# Reading a nanobody interface, edit by edit

Our target was a bacterial DUF3263 domain-containing protein: MGGDGGLTGEEVAVLALERRGWATPGAKERAIREELGLAPVRYYQLLNALLDAPRALAHDPVTVNRLRRVREVRRAERA

Our starting binder was this nanobody: QVQLQESGGGLVQAGGSLRLSCAASGRISPILTMGWYRQAPGKEREFVATITLGGSTKYADSVKGRFTISRDNAKNTVYLQMNSLKPEDTAVYYCAASTSFNGGLGEKDDRVDYWGQGTQVTVSS

Modelled complex:
Amino acid sequence: MGGDGGLTGEEVAVLALERRGWATPGAKERAIREELGLAPVRYYQLLNALLDAPRALAHDPVTVNRLRRVREVRRAERA
Amino acid sequence: QVQLQESGGGLVQAGGSLRLSCAASGRISPILTMGWYRQAPGKEREFVATITLGGSTKYADSVKGRFTISRDNAKNTVYLQMNSLKPEDTAVYYCAASTSFNGGLGEKDDRVDYWGQGTQVTVSS
């Protein structure tokens, strides 16, 4: 029972994984697969949708705003 | 704060089965790893089994093949199905939970964030 404004436990876990920070891409991917049970493609689909959700911003504004900025920079670099 | 409530302990004859349950409640989510430890009289608490949010499991060698850990993520509940019980399995069984992404719980209990109060399992000859 942990919903925060309608976030699922999985959604909260995705944001928590991003908030934690990871020394290597491999360590992050292992946590995604083993601790969350998600394929990386599915994890990033969920994360991308969360970055657009007002409920996620309300839950963890620091993480969401940081990741929104990263996504905006990456999109501008590809344009 | 997370509260862990165990149930399902009791007295059973050797060769029998028991199913333990542990429900987690509280406002701090998610519970990343849940597991079971046990302590027999006069012994140190030892690892039994653990399961991550994603379903990855680990077992102590002494219970492998006889015990099965599972969880219901919607209910934040972990289960331990104990088959082929032996007198050596007699112990207080503790539910444990971690909210950390450090590979979950393992042989050492120093990564446990929350403990249940324990449920007695007694296996008679």

Residues are numbered sequentially along each chain, not by an antibody scheme. All structures, and the effect of every edit, were computed rather than measured.

The site was largely helical, with the target's nonpolar V12, A13, A16, L17, W22 and L36 alongside its charged R20, E34 and E35. The binder brought P30 from CDR1, residues 52 to 54 from CDR2, and F101 and G103 from CDR3. We'll compare each variant with the template, meaning the best design up to that point.

## S29->K/S100->N/F101->Y

With S29->K/S100->N/F101->Y, computed binding went down sharply. In the template, F101 lay against the target's A16, L17, R20, W22, E35 and L36, while S100 only brushed the target and S29 made no lasting contact. Tyrosine's hydroxyl may have suited that largely nonpolar patch poorly, but the variant could not be placed reliably, so its contacts were unknown.

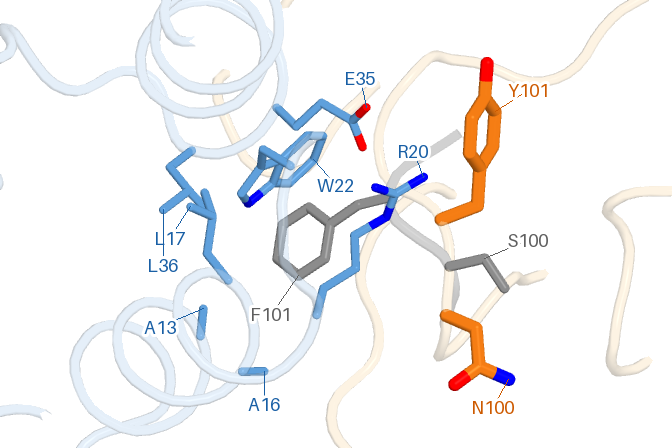
F101->Y/S100->N on the template's pose near target L17, W22 and E35, with old side chains gray, new ones orange and target residues blue. Each close-up shows one of several predicted models, with close polar atoms joined by dashes; the description keeps to bonds found in a majority of the models.

## S29->E/G54->L/N102->S

S29->E/G54->L/N102->S gave a large predicted loss and no dependable pose. G54 had shared a backbone hydrogen bond with target E35, which N102 merely grazed. Glycine lets backbones approach closely, so leucine may have been in the way.

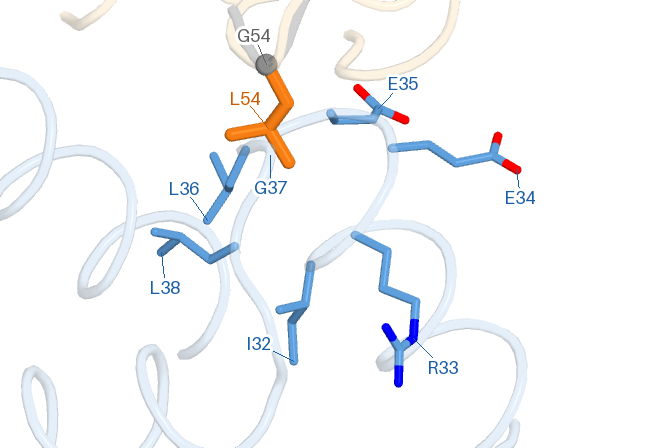
G54->L on the template's pose, beside target E35, L36 and G37.

## T52->R/F101->D

Predicted affinity decreased steeply with T52->R/F101->D. T52 had rested on target E35 and hydrogen-bonded to the E34 backbone. No clear pose emerged, but arginine plausibly crowded that spot, while aspartate would have put a charge where the phenyl ring had been.

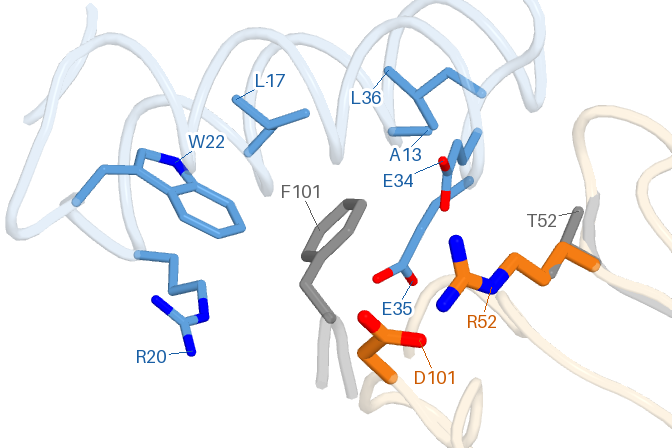
T52->R/F101->D on the template's pose, near target W22, E34 and E35.

## L32->I/T33->F

The predicted effect of L32->I/T33->F was strongly negative, leaving the binder's placement uncertain. These CDR1 residues had only skimmed target A13 and E35, respectively, so lost contacts explained little. Perhaps phenylalanine needed too much room.

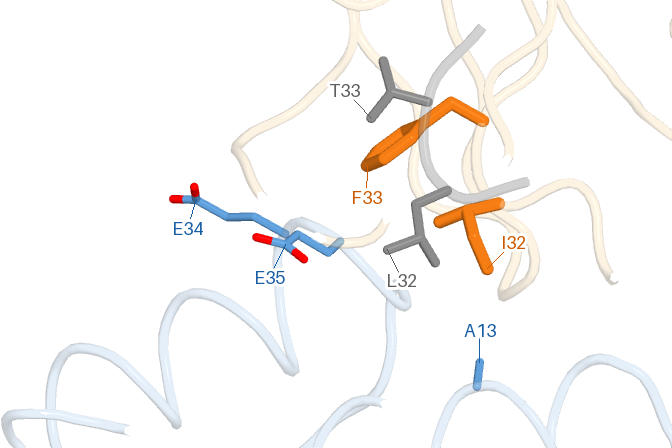
L32->I/T33->F with target A13, E34 and E35.

## P30->I/G54->S

P30->I/G54->S was predicted to diminish binding greatly, and no convincing complex resulted. P30 had nestled against target V12 and A13. Losing its rigid ring could have mattered, as could adding even a small side chain where G54 met the target backbone.

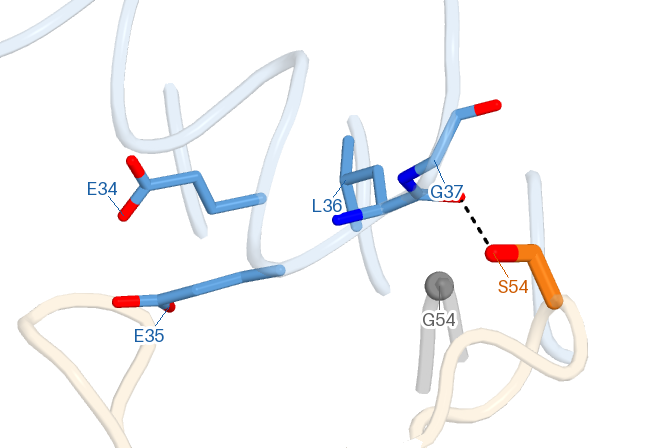
G54->S beside target E34 through G37.

## G54->K/F101->Q

Computed binding went far down with G54->K/F101->Q, and the pose was unresolved. Lysine may have disturbed the backbone bond to target E35, and polar glutamine was probably a poor substitute for a ring against target L17 and W22.

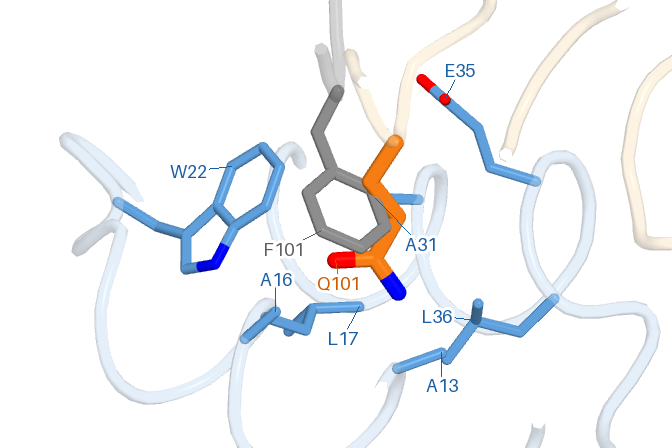
F101->Q on the template's pose, among target L17, W22 and L36.

## G54->D/G103->R

For G54->D/G103->R, the predicted loss was large. Both glycines had hydrogen-bonded to target E35 through their backbones. With no trustworthy new pose, we can only infer that charged side chains fitted these close approaches badly.

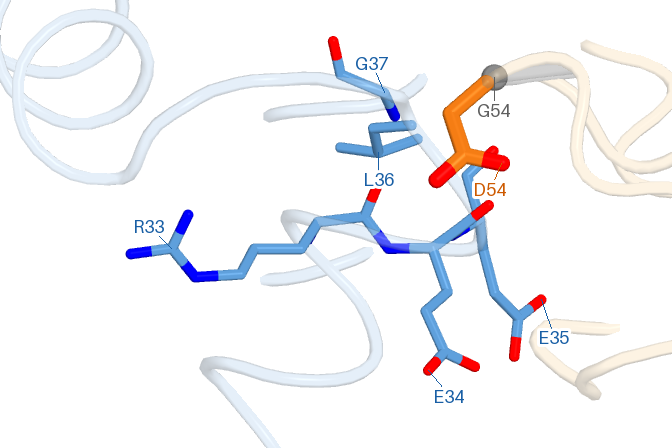
G54->D on the template's pose, near target E34, E35 and L36.

## S56->L/S100->T

S56->L/S100->T was predicted to boost binding, and this variant became the template. Like the serines before them, L56 only brushed target E34, and T100 target E35. Next door, however, F101 gained a backbone hydrogen bond to target R20. Branched threonine may have steadied CDR3, though neither edit was tried alone.

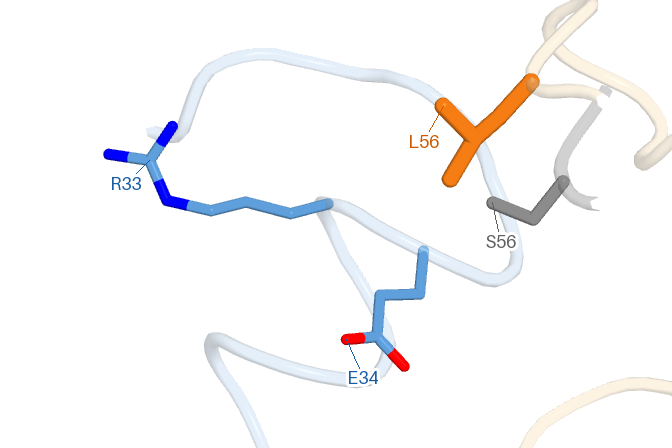
S56->L beside target R33 and E34.

## G54->Y/F101->I

With G54->Y/F101->I, predicted affinity decreased sharply and no reliable pose remained. In this template G54 lightly touched target E35, L36 and G37, where tyrosine may have been too bulky. Isoleucine kept position 101 nonpolar but lacked phenylalanine's broad, flat face.

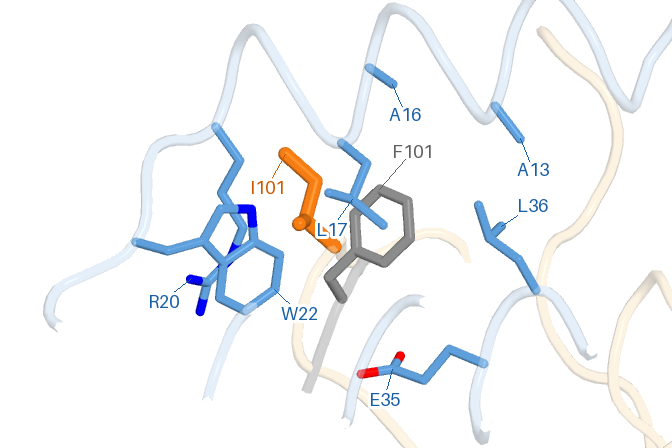
F101->I on the template's pose, among target A16, L17 and W22.

## F101->K/G103->S/G104->K

F101->K/G103->S/G104->K had a strongly negative predicted effect. It removed the ring that spanned the target's nonpolar patch, along with glycines beside target E35. The new contacts could not be assigned, but added positive charge near that glutamate apparently did not compensate.

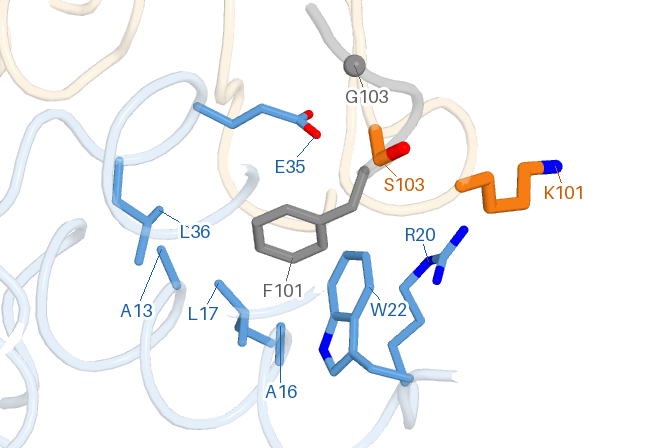
F101->K/G103->S on the template's pose, near target R20, W22 and E35.

## N102->Q/G103->D

After N102->Q/G103->D, computed binding went down steeply, with no settled pose. Both template residues had made backbone hydrogen bonds to target E35. Aspartate might have repelled that glutamate or reshaped the loop, and keeping F101 was not enough.

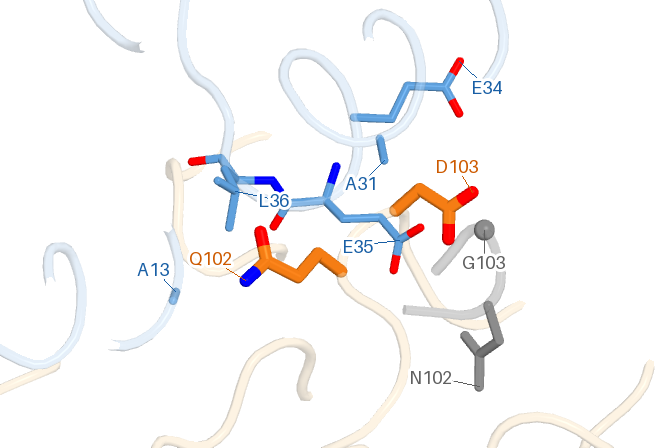
N102->Q/G103->D on the template's pose, beside target E34 and E35.

## L53->I/G104->R/D109->E

Predicted affinity increased with L53->I/G104->R/D109->E, and all three edits entered the template. L53 had only grazed target A13, E35 and L36, whereas I53 sat snugly against G9, E10, A13 and L36. Nearby, T52 gained packing against target L36 and a hydrogen bond to its backbone, and L56 settled onto target G37, although F101 lost its bond to target R20.

Neither R104 nor E109 held a steady target contact. That points to isoleucine's shape as the likely benefit, without isolating it.

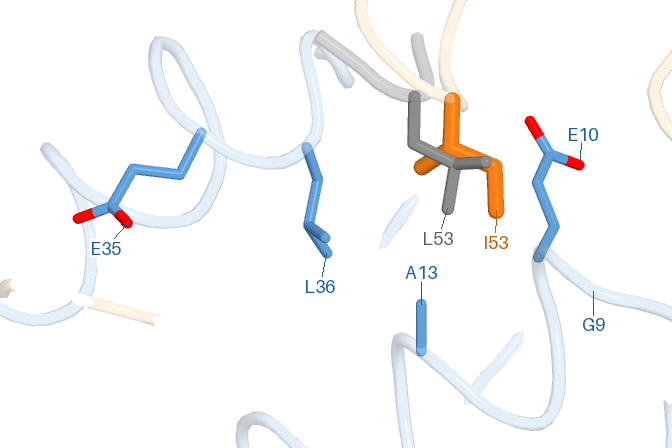
L53->I among target G9, E10, A13 and L36.

## P30->A/G55->A

P30->A/G55->A brought a large predicted loss and an uncertain pose. Alanine offered less surface than proline to target V12 and A13. G55 had only skimmed target L36 and G37, but its flexibility may have helped CDR2 turn.

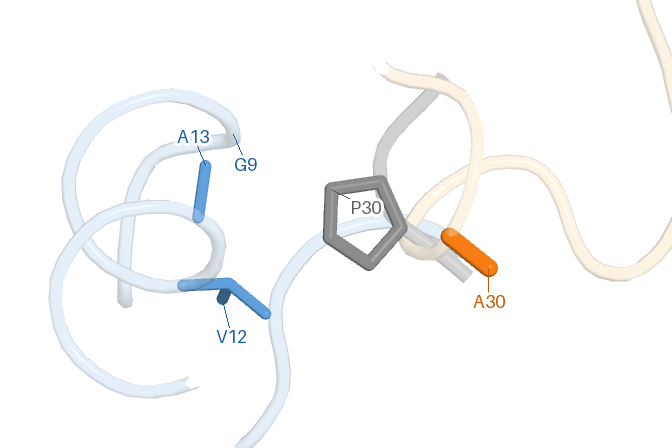
P30->A on the template's pose, near target G9, V12 and A13.

## T52->W/G54->Q/F101->V

T52->W/G54->Q/F101->V was predicted to diminish binding severely, and the binder found no clear position. T52 and G54 had both hydrogen-bonded to the backbone of target L36. Larger residues could have pushed CDR2 away, while valine probably covered too little of F101's patch.

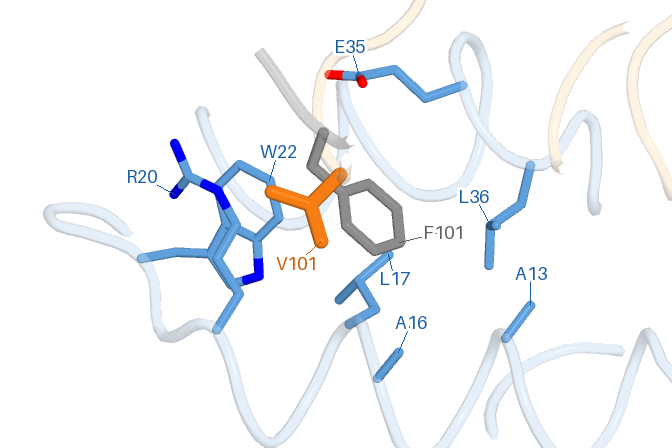
F101->V on the template's pose, among target L17, W22 and L36.

## T33->S/R104->G

Computed binding went up with T33->S/R104->G, so both edits were kept. The binder's S33 brushed target E35, as threonine had, and the restored G104 regained a light touch there. F101 recovered its backbone bond to target R20, while binder L105 stopped packing against target R30. Glycine may have let CDR3 relax, though the smaller serine could also have contributed.

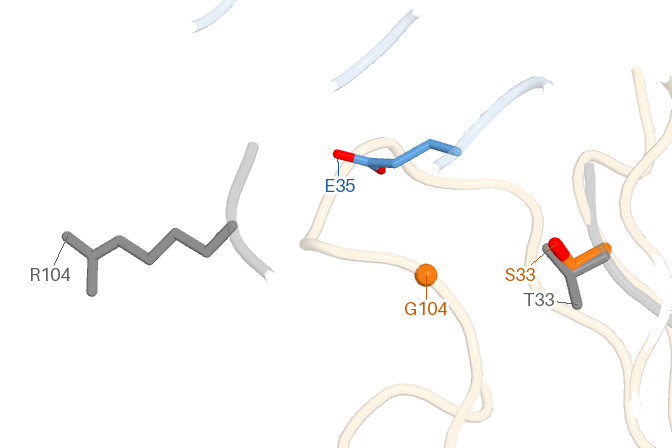
T33->S/R104->G beside target E35.

## I53->N/N102->R

The predicted effect of I53->N/N102->R was heavily negative, with no dependable pose. Polar asparagine probably gave up isoleucine's fit against target A13 and L36. Arginine, despite its complementary charge, may have disrupted the backbone bond from position 102 to target E35.

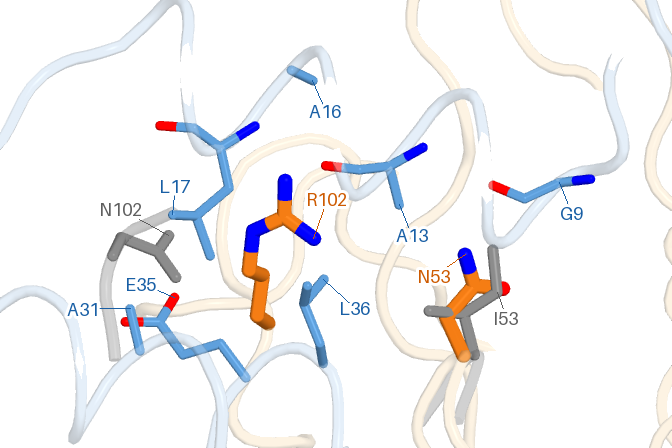
I53->N/N102->R on the template's pose, near target A13, E35 and L36.

## The design and its target

The best design overall was the T33->S/R104->G variant. Relative to the start it carried T33->S/L53->I/S56->L/S100->T/D109->E, with a large predicted gain and a confidently modelled interface.

Its sequence was: QVQLQESGGGLVQAGGSLRLSCAASGRISPILSMGWYRQAPGKEREFVATITIGGLTKYADSVKGRFTISRDNAKNTVYLQMNSLKPEDTAVYYCAASTTFNGGLGEKEDRVDYWGQGTQVTVSS

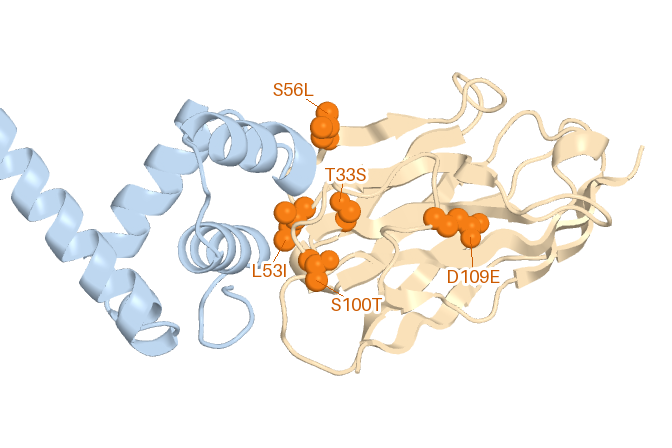
The whole final complex, with the target pale blue, the binder pale orange and side chains that differ from the start as orange spheres.

So what did this target want? The predictions favored phenylalanine at binder position 101, spread across target A16, L17, R20, W22, E35 and L36. They favored nonpolar support elsewhere: proline at 30 against target V12 and A13, isoleucine at 53 against G9, E10, A13 and L36, and leucine at 56 against G37.

They also favored compact residues where backbones made hydrogen bonds: the binder's T52 and G54 at target L36, and its N102 and G103 at target E35. They argued against replacing F101 or P30, giving positions 54 or 103 a side chain, adding bulk at 52, or making 53 polar. Every variant combined edits, so these are patterns across the series, and no single substitution was judged alone.